The starting design is a 64-residue minibinder that rests two helices and their connecting loop against a bacterial pyridoxamine 5'-phosphate oxidase N-terminal domain-containing protein. All structures and binding outcomes here are computer predictions, not measurements.

Target: MPPLKPDELHAFLTTGRHILKLATLTPDGWPYIVPVWYIYDGSAFTILARPKNRWVAYIEADPRVSLCIDTVEAPYTRVLVKGRAEIVDPQWIGPWQDLAVRYLGAEAGQAYYEETKMMPRVNIRIAPQEVTTWGGGGWHPRYRS

Starting binder: MSLLKIAIKIITELIDYDPDIDEEFFVTQILSMIASGDFDNYEDFVEYVEKYFSKDSDFLKRYR

On helix 1, I8 lies against target A111, Y112 and E115, while D16 pairs with target K52. In the loop, D20 pairs with target R54. On helix 2, E23 forms salt bridges with target R50 and R121, and V27 and L31 cover target L104. Residues not marked as the target's belong to the binder.

## Candidate 1

Problem: What do D16N, E23Q and V27L do to binding?

Solution: They severely impair predicted binding. Two salt-bridging acids become neutral, and a larger side chain replaces the valine against target W37, L104 and Y112. Lost charge or crowding could be responsible, but no reliable pose emerges to tell us.

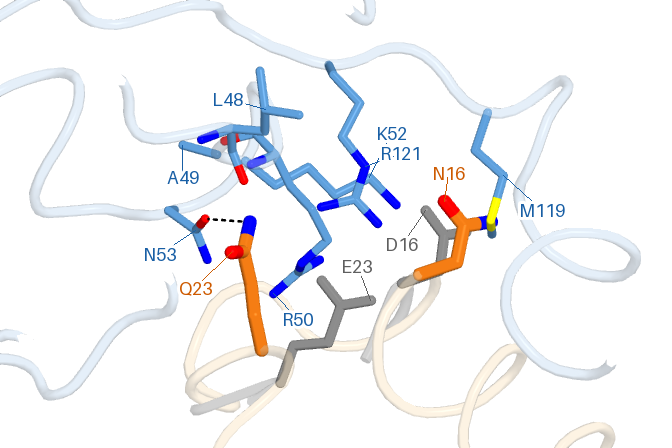
E23Q and D16N near target R50, K52 and R121, with old side chains gray, new ones orange and target residues blue. Throughout, dashed lines are the polar contacts of just the one model drawn; a bond that most other predictions lack is treated as absent in the text.

## Candidate 2

Problem: How do D16S, I21V and F25Y affect affinity?

Solution: They reduce predicted affinity. S16 keeps a backbone hydrogen bond to target K52 but loses the salt bridge, while V21 and Y25 preserve their predecessors' contacts. E23 also loses its bridge to target R50. No single swap can be blamed.

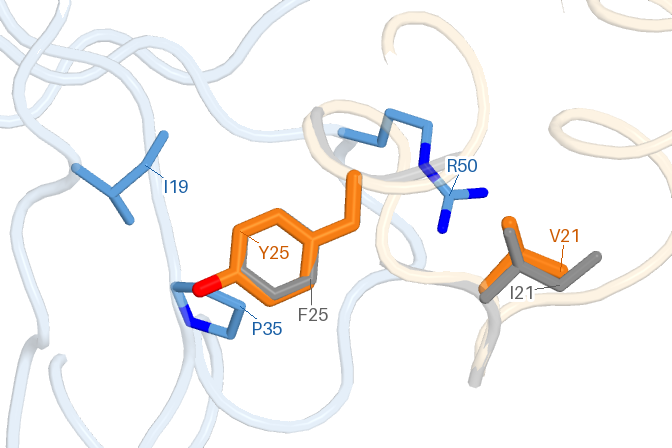
F25Y and I21V beside target I19, P35 and R50.

## Candidate 3

Problem: Suppose I15D, P19D and T28M go in. Is binding predicted to drop?

Solution: No, it stays about level. The pose shifts: D15 lets go of target R50 and M119, D19 trades target K52 for bonds to target N53 and R54, and M28 settles against target W37. Gains and losses may cancel.

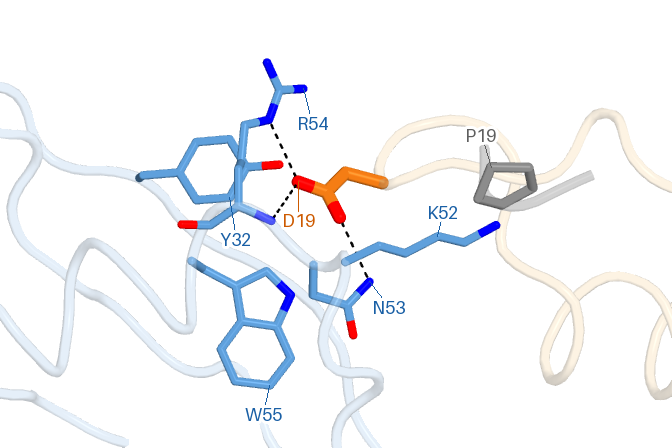
P19D near target K52, N53 and R54, with the old binder overlaid on the new pose.

## Candidate 4

Problem: Does the variant with E24Q and I34V hold the target more tightly?

Solution: Yes, its modelled grip tightens, and it becomes the running best. E24 simply rests against target V36 and W37, whereas Q24 hydrogen-bonds to the backbone of target W37 and L48. An amide can donate hydrogen bonds as well as accept them, which plausibly suits this site. V34 makes no lasting target contact, though it may contribute.

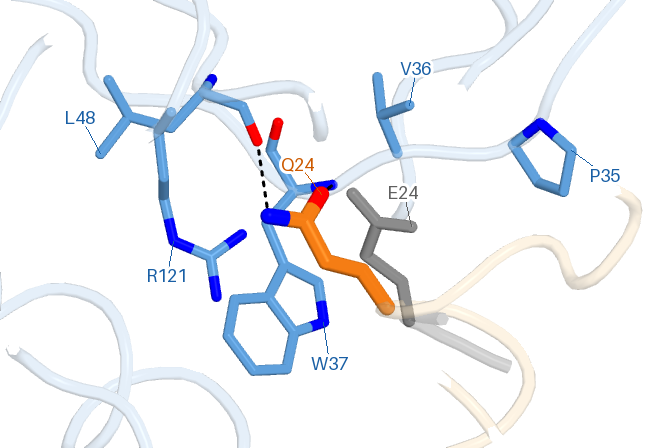
E24Q among target V36, W37 and L48.

## Candidate 5

Problem: Do F25T and L31F improve recognition of the target?

Solution: No, predicted recognition worsens. T25 keeps target P35 and adds target I19, while F31 reaches beyond target L104 to target A108 and Y112. Helix 1 gains some contacts and loses others, leaving no clear explanation.

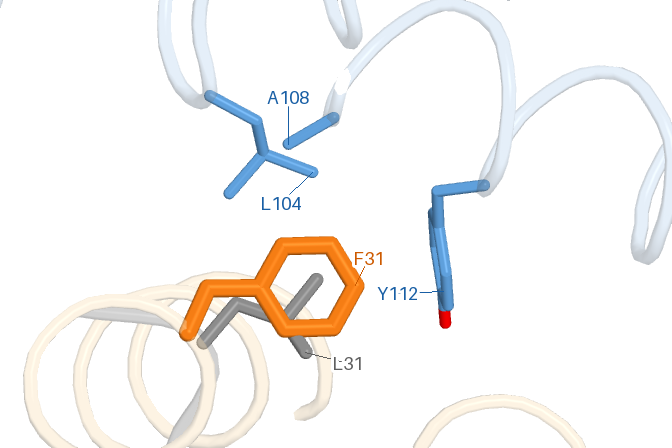
L31F beside target L104, A108 and Y112.

## Candidate 6

Problem: What does P19D alone do to binding?

Solution: It leaves predicted binding about unchanged. Aspartate touches target K52 as proline does and adds a salt bridge. Such pairs compete with water, which may explain the lack of benefit.

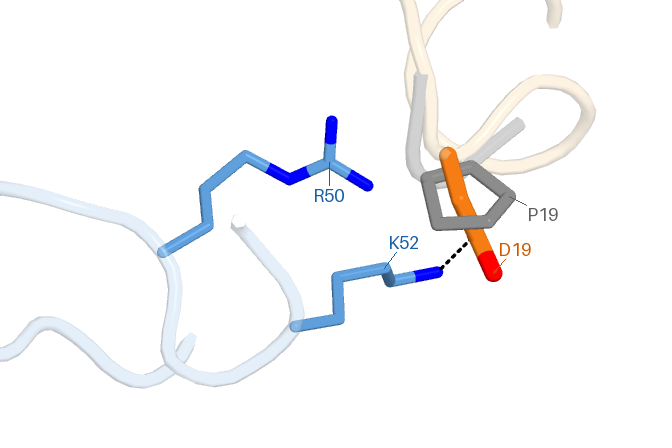
P19D near target R50 and K52.

## Candidate 7

Problem: What happens to affinity with L4F, P19W and Q24H?

Solution: Computed affinity falls sharply. H24 still bonds to the backbone of target W37 but loses target L48, suggesting that a ring cannot reproduce glutamine's geometry. The other swaps could also matter: F4 trades target E107 for target A111, and although W19 stays against target K52, D16 loses its bonds to that lysine.

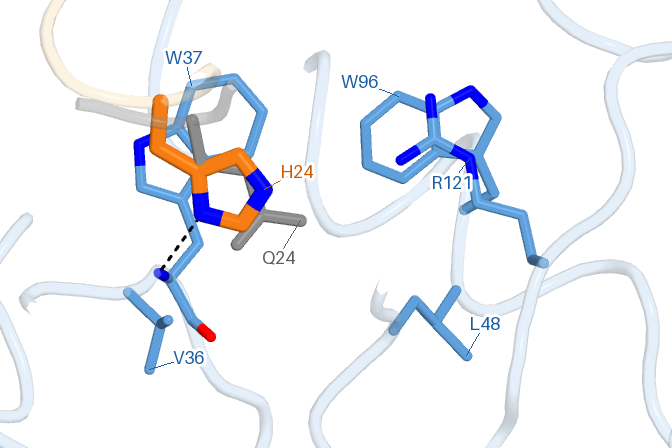
Q24H among target V36, W37 and L48.

## Candidate 8

Problem: With I15V introduced, is binding expected to drop?

Solution: No, it is expected to hold roughly steady. Valine retains both the packing and the backbone hydrogen bond with target R50, so isoleucine's extra carbon seems dispensable.

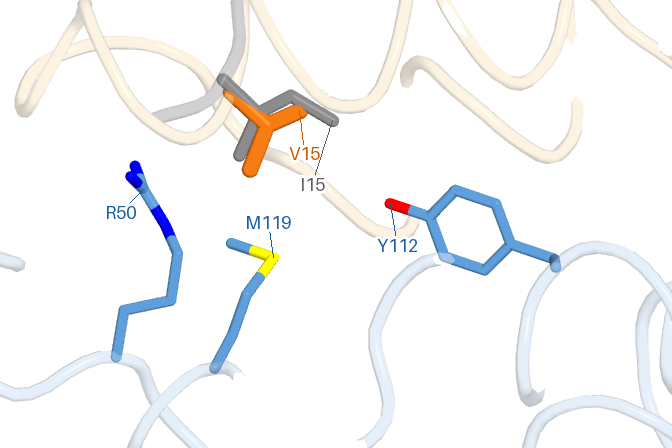
I15V near target R50, Y112 and M119.

## Candidate 9

Problem: Does the I30L variant hold on more tightly?

Solution: Yes, its predicted hold strengthens, making it the running best. Neither side chain steadily touches the target, although I15 regains contact with target M119. Leucine may adjust the binder's own packing, but the contacts do not establish why it helps.

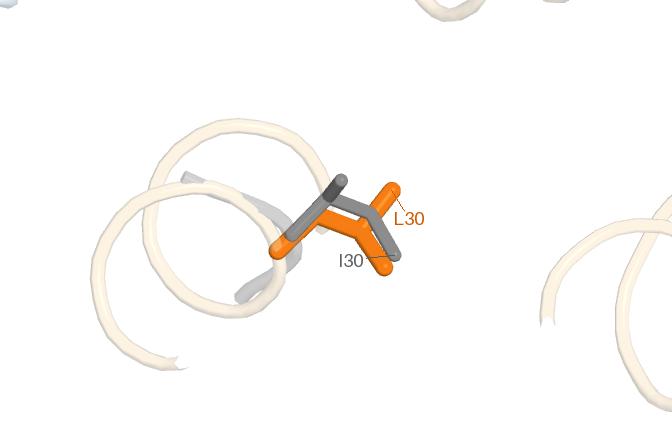
I30L, with no target residue close enough to show.

## Candidate 10

Problem: Do E23D and Q24M confer better recognition?

Solution: No, modelled recognition is far worse. The shorter D23 keeps its salt bridge with target R121 but loses the hydrogen bond to target Y112. M24 lies against target V36 and W37 without glutamine's hydrogen bonds. Either loss could be costly.

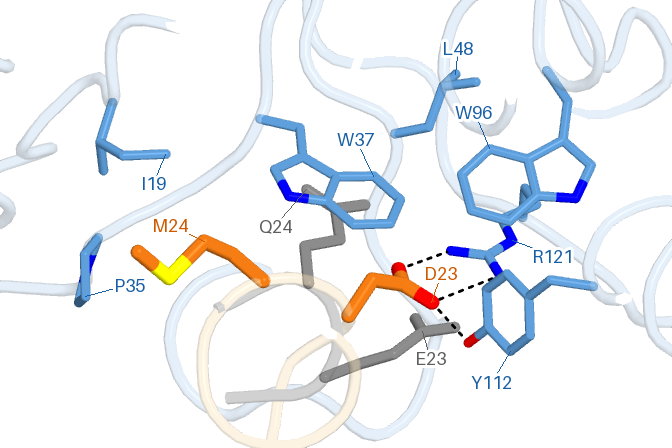
Q24M and E23D near target W37, L48, Y112 and R121.

## Candidate 11

Problem: What do I15V, D16K and D58E do to binding?

Solution: They enhance predicted binding, and all three join the running best. V15 keeps isoleucine's contacts, K16 leaves target K52 for target M119, and E58 has no stable target partner. The loop gains hydrogen bonds from D20 to target R54 and from I21 to target N53. Since I15V alone is neutral in candidate 8, D16K is a plausible driver, though it is not isolated.

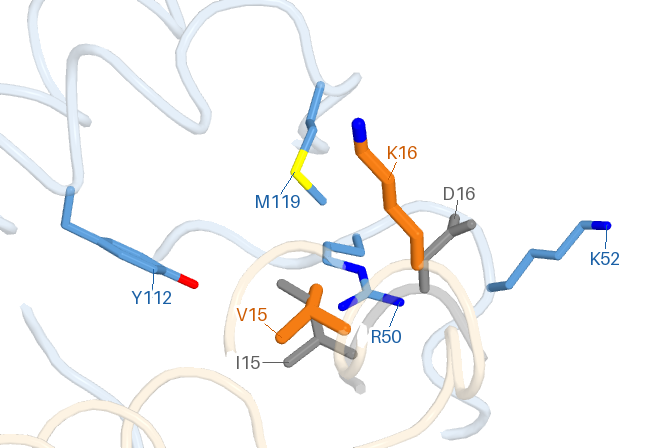
I15V and D16K beside target R50, K52 and M119.

## Candidate 12

Problem: How do K5E and V15I affect affinity?

Solution: They leave predicted affinity much the same. K5 only grazes target A111, so E5 has little to lose. I15 still lies against target R50 and M119, while the backbone bond to that arginine passes to I21.

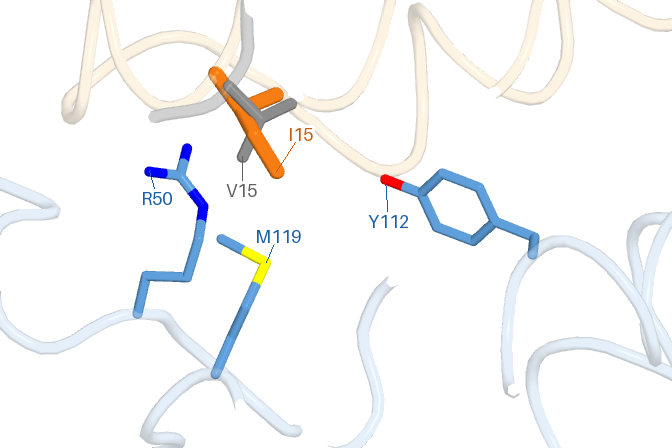
V15I near target R50, Y112 and M119.

## Candidate 13

Problem: Assume L31M and A35Q are introduced. Is binding predicted to drop?

Solution: Yes, a drop is predicted. M31 stays on target L104, and Q35 adds a hydrogen bond to that residue's backbone where alanine has no steady contact. However, the loop loses hydrogen bonds to target N53 and R54, perhaps offsetting the addition.

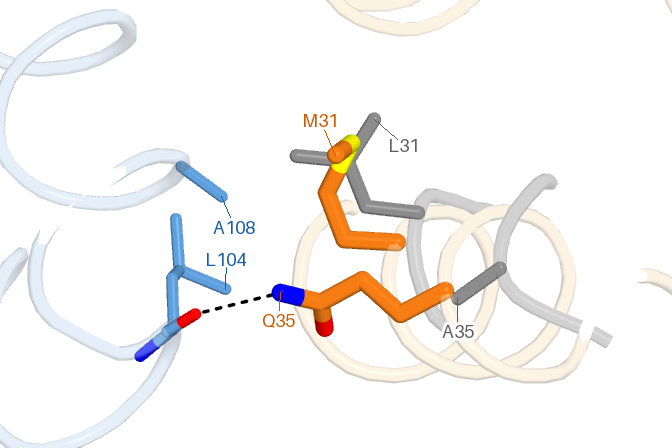
L31M and A35Q beside target L104 and A108.

## Candidate 14

Problem: Does the variant with F25Y and F53Y grip more tightly?

Solution: No, its computed grip loosens. Y25 touches target I19 as well as target P35, and position 53 remains off the interface. Hydrogen bonds to target W37, N53 and R54 are lost elsewhere. Both candidates containing F25Y fare worse, but neither tests it alone.

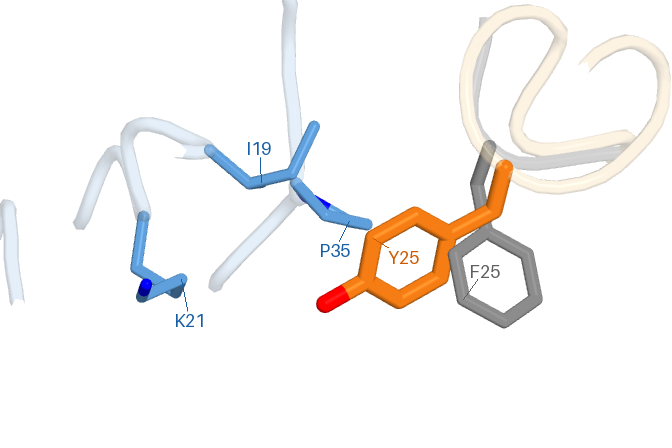
F25Y near target I19, K21 and P35.

## Candidate 15

Problem: Do L4R and T12A improve recognition?

Solution: No, predicted recognition is essentially unaffected. R4 replaces packing with a salt bridge to target E107, while the smaller A12 keeps target E115 but loses target T116. Q24 and T28 each give up a hydrogen bond to target W37. The new charge pair may compensate.

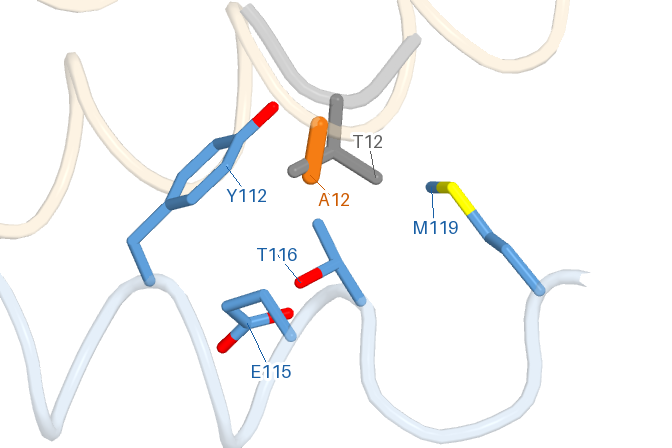
T12A beside target E115 and T116.

## Candidate 16

Problem: What do P19D and L31M together do to binding?

Solution: They impair predicted binding. D19 adds backbone bonds to target R50 and N53, but D20 and I21 lose hydrogen bonds to target R54 and N53. M31 still touches target L104. P19D's earlier neutrality points tentatively to methionine as the liability.

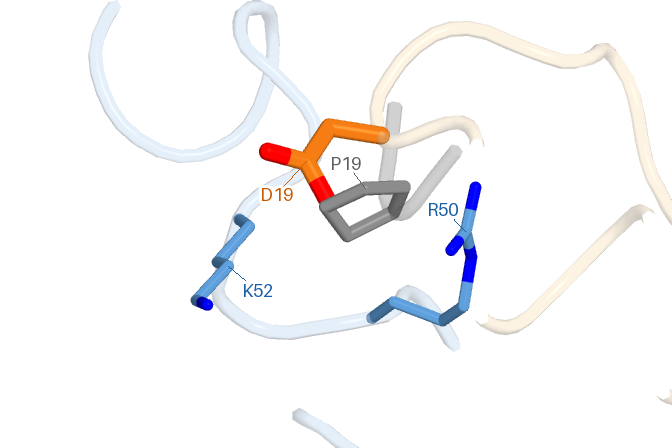
P19D beside target R50 and K52.

## Candidate 17

Problem: What happens to affinity with P19D and D20Q?

Solution: Modelled affinity hardly moves. D19 adds a backbone bond to target R50, and I21 loses its bond to target N53. Q20 gives up the salt bridge but hydrogen-bonds to target K52 and R54, so a neutral polar residue appears workable here.

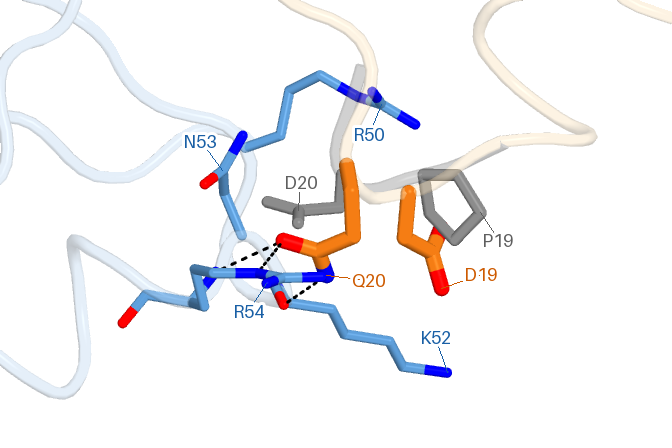
D20Q and P19D along target R50, K52, N53 and R54.

## Candidate 18

Problem: With K5Q, P19D and L31M, is binding expected to drop?

Solution: Yes, it is expected to weaken. Q5 has no lasting target contact, while D19 and M31 retain target K52 and L104 respectively. I21 loses its bond to target N53, but that also happens in candidates that stay level. L31M is again the suspect, though its contacts do not show why.

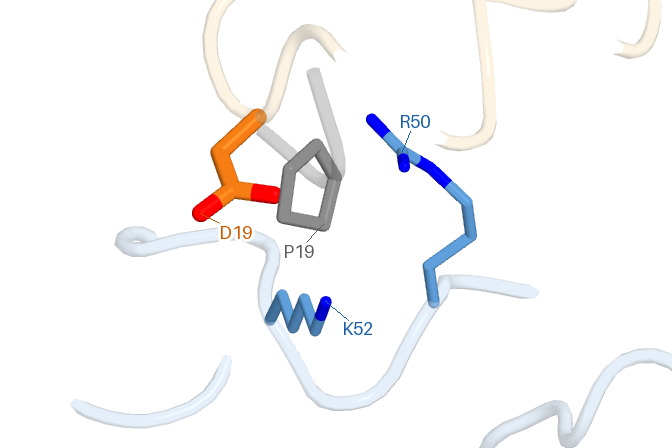
P19D with target R50 and K52.

## The overall best

Candidate 11 is the overall best, with far better predicted binding than the start. It carries I15V, D16K, E24Q, I30L, I34V and D58E.

Final binder: MSLLKIAIKIITELVKYDPDIDEQFFVTQLLSMVASGDFDNYEDFVEYVEKYFSKDSEFLKRYR

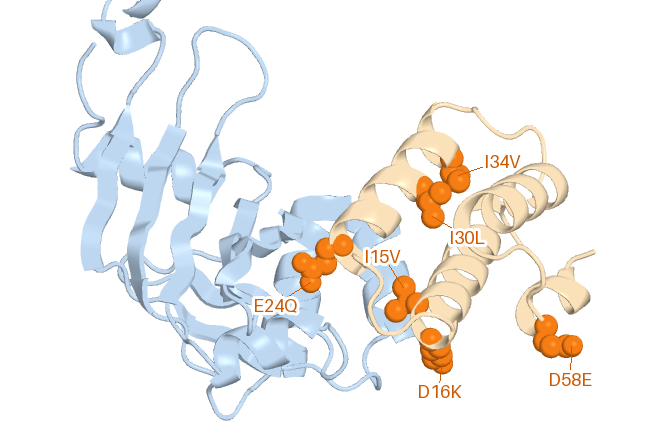
The final complex, with the target pale blue, the binder pale orange and side chains changed from the start as orange spheres.

## What this target wants

The predictions favor a precise polar pair on helix 2: glutamate at 23, long enough to reach both target Y112 and R121, and glutamine at 24, bonding to the backbone of target W37 and L48. Around them, they favor hydrophobic packing, with F25 on target P35 and V27 and L31 on target L104. Away from the interface, leucine at 30 beats isoleucine, the only gain traced to a single swap.

On helix 1, I8 lies along the target helix around Y112, and either valine or isoleucine at 15 serves against target R50 and M119. Position 16 need not be acidic, as the best design has lysine there. The loop appears to suit a polar residue at 20, facing target N53 and R54.

The predictions argue most strongly against disturbing E23 and Q24, and also against tyrosine at 25 and methionine or phenylalanine at 31, although all that evidence comes from combined swaps. They also caution against adding a salt bridge for its own sake: the one from P19D brings no clear predicted gain.